# Replacements in a minibinder for a YwqK family antitoxin

The target is a toxin-antitoxin system YwqK family antitoxin from Pseudomonadota.

Target sequence: METRVIEEFYSNKQIKQRSHMKGSKLDGICEFYDMDGNLEQRVNFKEGNLDGFLETYIKGELSSKRSFKEGYLDGPTELFDETGTLSATINFERDLRHGVSRFWNKGQCVREANYKDGLLEGLTEDFTADGILIQRATYLRGQLDGVIFRFWLNGNVMEETDYSKGEIVGESRLYDERGKRISDKKEKNMVGTLTKVFRGE

Starting binder sequence: MAEFERAMDLIRFLLKVLDFITERQEIFPPRVQAKFIEKLNKFLRGMSENTRKGFKKEREKIREFFEEFGEEWEEYEER

A model of the two together, with the target as the first chain:
């Protein structure tokens, strides 16, 4: 079967799209442009299926690059911020998030999460813009399940909370900045009251 | 041909919707994302087979999408 290139133009004569076909099926690169001649999307087809990369551009800069295999979202997806810096890597298997996903803000990792079959599964860790771990959560099939840790900026544990099937189990365990368990009933009550006031509870 | 040009316009749009949906798992649960991709693939295969029902069905799903998520989409488009 012969390969055909089909081009379409805006009324201002700028190219709008260029595609490749074999017979009645998209096969090869397909490119979409804005009215100013800037590439907006480049996508790969094989025998009418998404296969290869889907690249999306915003104002001439790569914004996302997604991997497809036989029509499925499969492999890494990379997202980029407006300065062209990587802001996320998200792994997919057959249309569902699976494996590690990482998120950055201005070059600093702010979240690492684990997925299985589209759902959070295992550890999710959050960091400050300075790279300091502030939260570690455990998920099972998309729900909090296990111990949630919150940390002081010095790295010491501030709070431990047990979850099961998305629900809190028992009371949180609180620690001061030096790592000492807060067991004084008056101090626990005062902290709990202040927390509720600040959160509007 | 006019039919092909309309199909390519729809593909261009559906790929933008794909980006929008897959970036917002807090709004679009995994089941919804996978279902959209399944529908997109059916449209692409239907276009290859030149079926009218596939194209019409996908336009209807896009209309329903905008009725439900129009505000989030407008914010995304401003990027």

All structures and binding changes here are computed, not measured.

## R12K+L18E+M47F

Binding-wise, R12K+L18E+M47F is predicted to be severely impaired relative to the baseline, initially the starting binder. In the baseline, R12 on helix 1 hydrogen-bonds to target Y10 and the Y33 backbone and forms a salt bridge with E40. Binder L18 and M47 lie against target F68 and L26, respectively. The mutant has no reliable modelled placement, though putting glutamate beside an aromatic ring is a plausible liability.

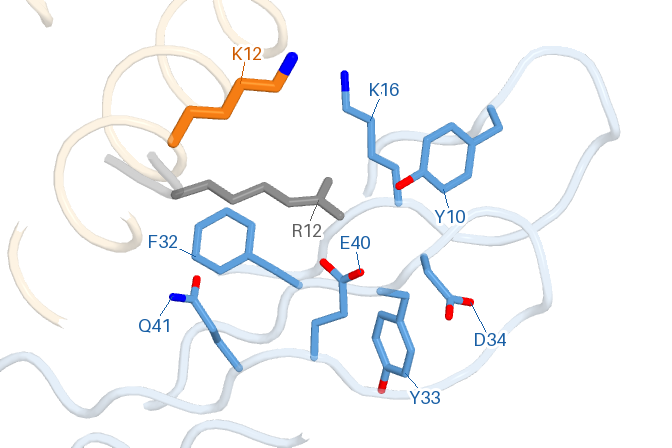
R12K, overlaid on the baseline pose near target Y10, Y33 and E40, with the old side chain gray, the new one orange and target residues blue. Dashes in these pictures mark polar contacts in a single prediction; the discussion ignores those that don't recur across predictions.

## M8K+E23D

Introduce M8K+E23D and what you get is a predicted decline in binding. On helix 1, M8 rests on target Q17 and F32; lysine gains a hydrogen bond to target S19 but leaves F32. Binder D23 preserves the salt bridge to target R66, so the lost hydrophobic contact is the likelier cause.

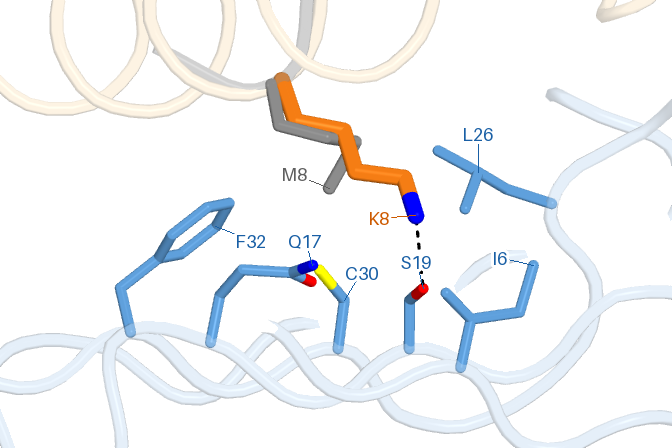
M8K near target Q17, S19 and F32.

## M8S+L15Y

The expected outcome of M8S+L15Y is a large loss of binding. L15, midway along helix 1, normally nestles against target V43 and L54. Tyrosine may crowd that patch, while serine may be too short to cover target F32. Both explanations are tentative, since the mutant cannot be placed with confidence.

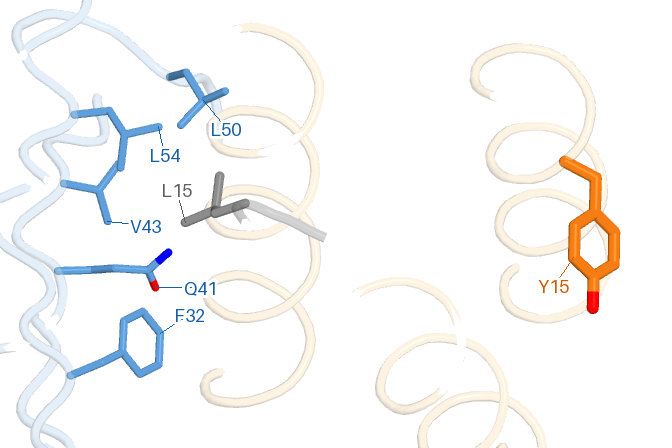
L15Y, overlaid on the baseline pose near target F32, V43 and L54.

## D9I+P30N

Binding-wise, D9I+P30N is predicted to be impaired. On helix 1, isoleucine gives up the salt bridge from D9 to target K16. On helix 2, N30 hydrogen-bonds to the backbone of target G118, where proline rested, and touches L96. Binder Q25 loses its own bond to G118, so the new bond may be merely an exchange.

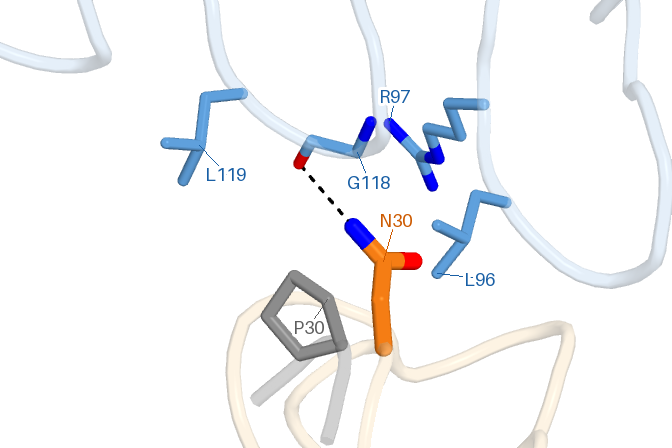
P30N near target L96, R97 and G118.

## E5Q+L15A

Introduce E5Q+L15A and predicted binding falls sharply. Q5, on helix 1, removes a like-charge pairing with target E8 and hydrogen-bonds to Q17, both seemingly helpful. Alanine, however, hardly reaches target L54 and leaves V43, and the binder's D9 and K16 lose their salt bridges. An underfilled hydrophobic patch is the probable fault.

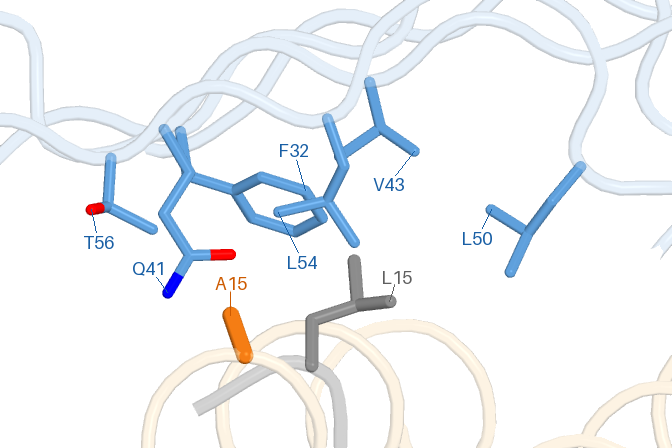
L15A near target Q41, V43, L54 and T56.

## E5Y+L15D+A34Y

The predicted outcome of E5Y+L15D+A34Y is a large loss of binding, with no dependable pose. The tyrosines add bulk near target E8 and, from helix 2, near D95 and L96. Aspartate is the chief suspect, because burying a charge against target V43 and L54 would strip away its water without supplying a partner.

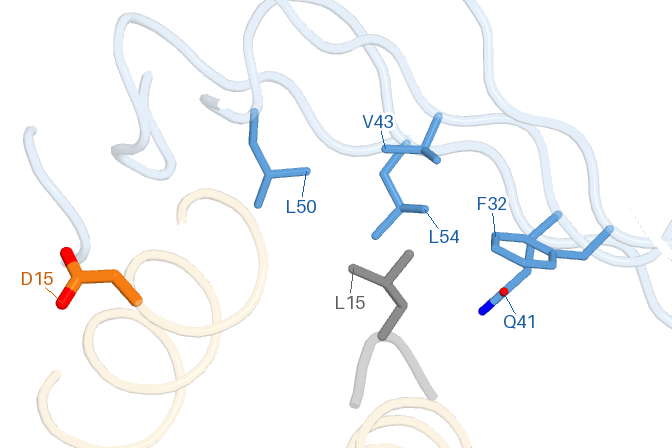
L15D, overlaid on the baseline pose near target V43 and L54.

## E23Y+A34Y

Binding-wise, E23Y+A34Y is essentially unchanged in the prediction. Y34 settles against target D95 and L96, which alanine only grazes, while Y23 surrenders the salt bridge to target R66. The effects may cancel, or both may be small. A34Y alone thus seems unlikely to explain the previous mutant's decline.

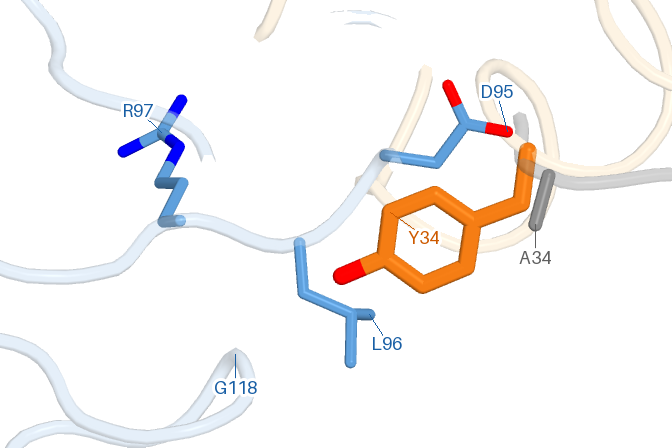
A34Y near target D95 and L96.

## E5F+E38R

Introduce E5F+E38R and what you get is a predicted improvement in binding. F5 lies against target E8 without glutamate's repulsion. On helix 2, E38 has no stable partner, whereas R38 forms a salt bridge with target D95, leans on Y72 and hydrogen-bonds to the G71 backbone. Each replacement removes negative charge near an acidic target residue, so both may contribute. This mutant becomes the baseline.

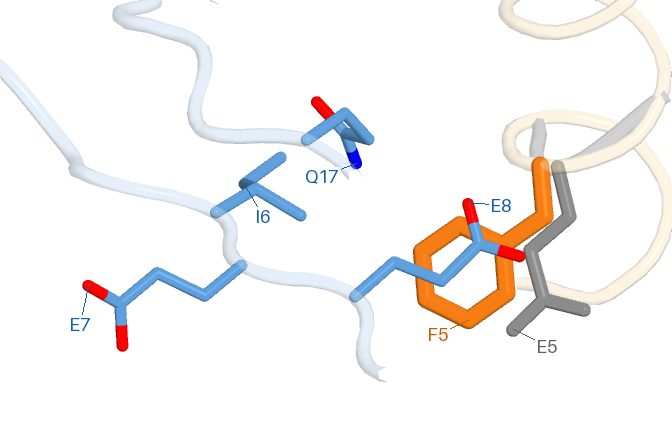
E5F near target I6, E8 and Q17.

## L15Q+L44N

The expected outcome of L15Q+L44N is a large loss of binding. Q15 keeps target L54 but releases Q41 and V43; N44, on helix 2, keeps target L50 but releases F45. The binder shifts, and its R12 loses hydrogen bonds to target Y10 and Y33. Polar amides appear to be poor substitutes for leucine on this hydrophobic surface.

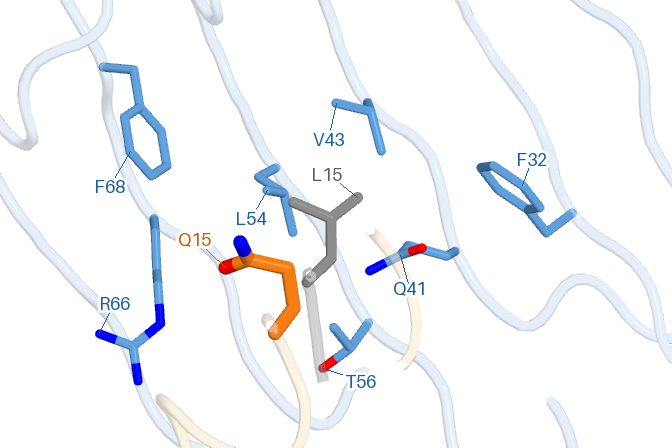
L15Q near target Q41, V43 and L54.

## F4W+M8V+A34L

Binding-wise, F4W+M8V+A34L is predicted to be severely impaired. On helix 1, W4 adds target L26 to its partners I6 and M21, and V8 retains Q17 and F32. L34 gains packing against target D95 and L96. These contacts do not explain the decline, although the binder also loses contacts with target G118 and the R38 bond to target G71.

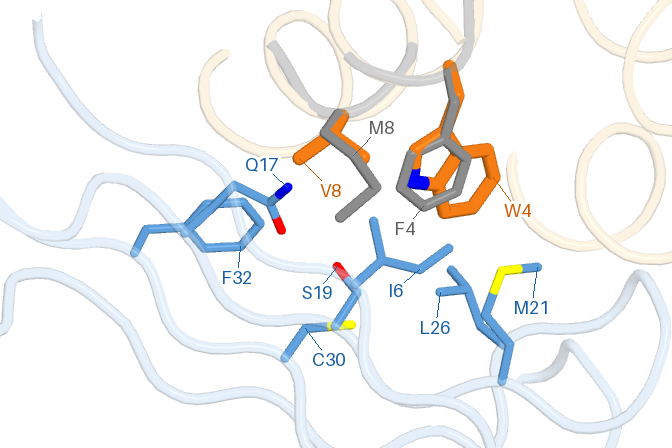
F4W+M8V near target I6, M21, L26 and F32.

## R12F+K16R+L44R

Introduce R12F+K16R+L44R and expected binding drops steeply. F12 still covers target F32 but cannot make arginine's side-chain bonds. R16 preserves the salt bridge to target E40, while R44 brings a charge beside target F45 and L50. The pose shifts, and binder M8 leaves target Q17 and F32, suggesting that the new side chains fit at the expense of existing packing.

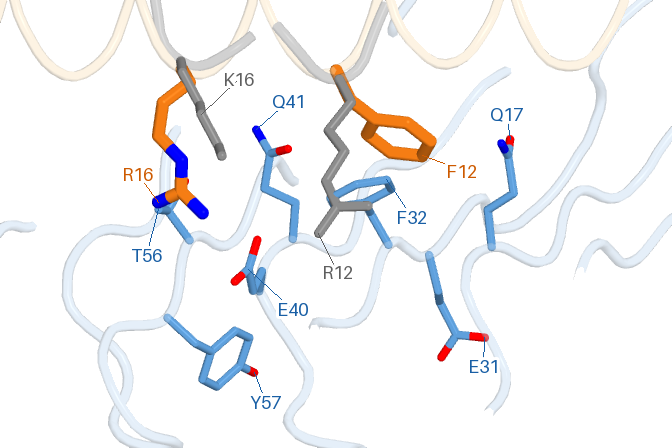
R12F+K16R near target F32, E40, Q41 and T56.

## F4Y+R12E+L44F

The predicted outcome of F4Y+R12E+L44F is no real change in binding. Y4 adds a hydrogen bond to target S19, and F44 maintains hydrophobic contact with target F45 and L50. E12 forfeits arginine's polar bonds and places a like charge near target E40. Either the aromatic replacements compensate, or R12 matters less than its contacts suggest.

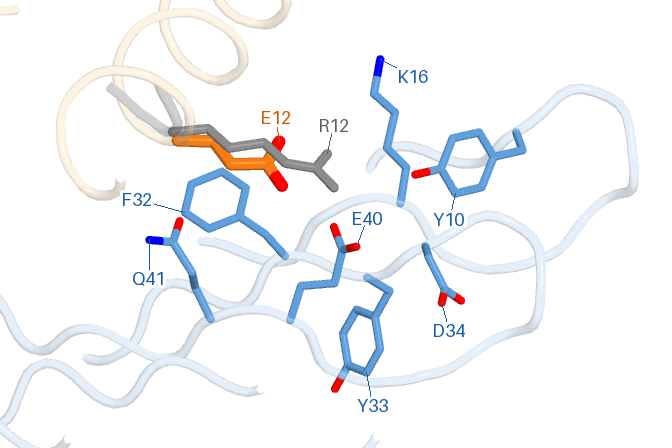
R12E near target Y10, F32 and E40.

## L18V+T51P

Binding-wise, L18V+T51P is predicted to be improved. On helix 3, T51 makes no lasting target contact, but proline's ring sits against target M21 and L26. The shorter V18 largely withdraws from target F68, while binder M8 gains contact with target L26. Proline's hydrophobic contact is the more plausible benefit, though neither replacement is tested alone. Both enter the baseline.

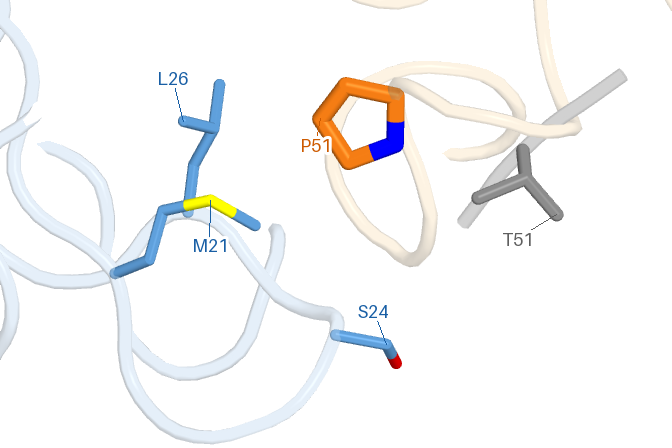
T51P near target M21, S24 and L26, with the old binder overlaid on the new pose.

## T22I+Q33F+N41V

Introduce T22I+Q33F+N41V and what you get is a predicted improvement in binding. On helix 1, I22 trades a hydrogen bond to target R66 for packing against R66 and L73. On helix 2, F33 reaches target L73 and F92, where glutamine had no steady partner. V41 exchanges a hydrogen bond to the target G71 backbone for packing against G71 and L50. Together they probably shield this hydrophobic region from water more fully, and all are carried forward.

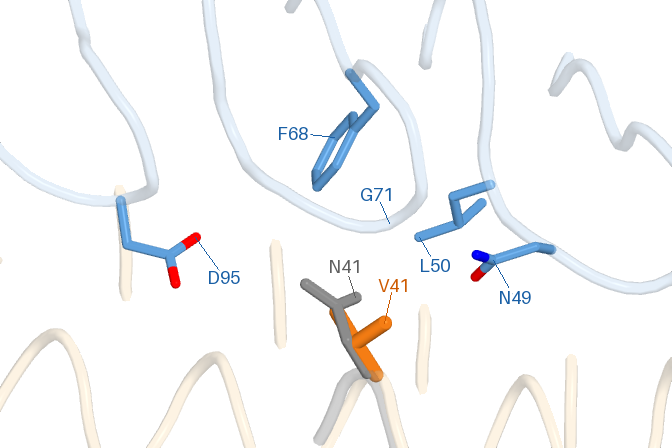
N41V near target L50, F68 and G71.

## R45N+E49P

The expected outcome of R45N+E49P is a loss of binding. On helix 2, N45 keeps contact with target N49 and adds a hydrogen bond to the L50 backbone. P49 touches target L26 but loses the backbone hydrogen bond from E49 to target S24. Neighboring binder S48 also loses its backbone pairing with target L26. Proline, which is rigid and lacks an amide hydrogen, may disrupt this arrangement.

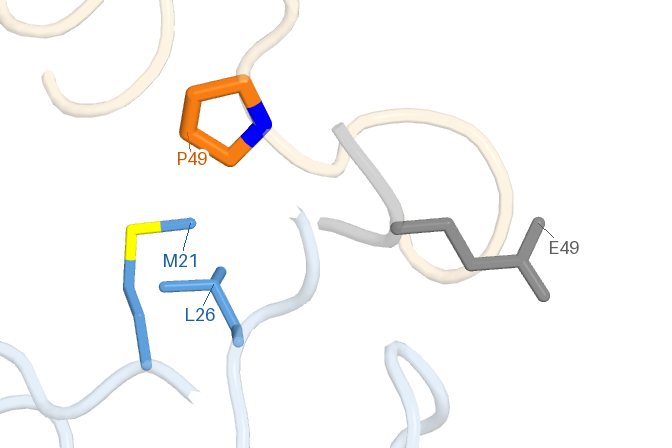
E49P near target M21 and L26, with the old binder overlaid on the new pose.

## What the target wants from a binder

The best design carries E5F+L18V+T22I+Q33F+E38R+N41V+T51P. It has a confidently modelled interface and is predicted to bind far better than the starting binder.

Final binder sequence: MAEFFRAMDLIRFLLKVVDFIIERQEIFPPRVFAKFIRKLVKFLRGMSENPRKGFKKEREKIREFFEEFGEEWEEYEER

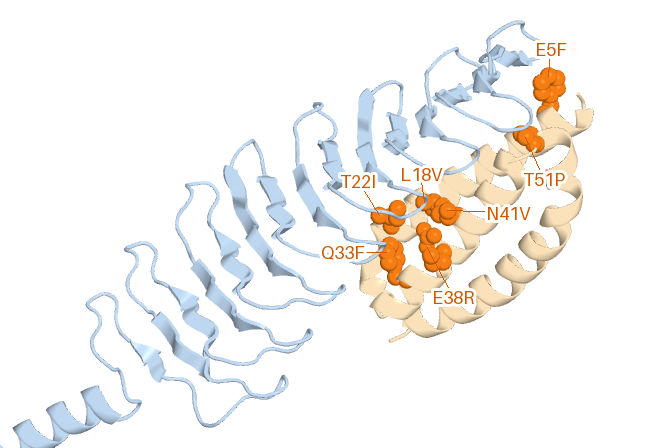
The final complex, with the target pale blue, the binder pale orange and side chains that differ from the start shown as orange spheres.

The predictions favor well-fitted hydrophobic side chains across the target's strands: binder L15 against target V43 and L54, and M8 against F32. Every mutant altering either position fares worse, though always alongside other replacements. They also favor extending nonpolar cover, with binder I22 and F33 around target L73 and F92, V41 by L50, and P51 by M21 and L26. Binder position 44 appears to accept leucine or phenylalanine more readily than polar residues.

Around this packing, the predictions favor complementary charge: binder R38 near target D95, D19 and E23 near R66, and an uncharged residue at position 5 near E8. Binder R12 is well connected but seems replaceable in some settings. They argue against shrinking L15, putting polar or charged groups on the hydrophobic patches, and disturbing the backbone bonds of binder S48 and E49.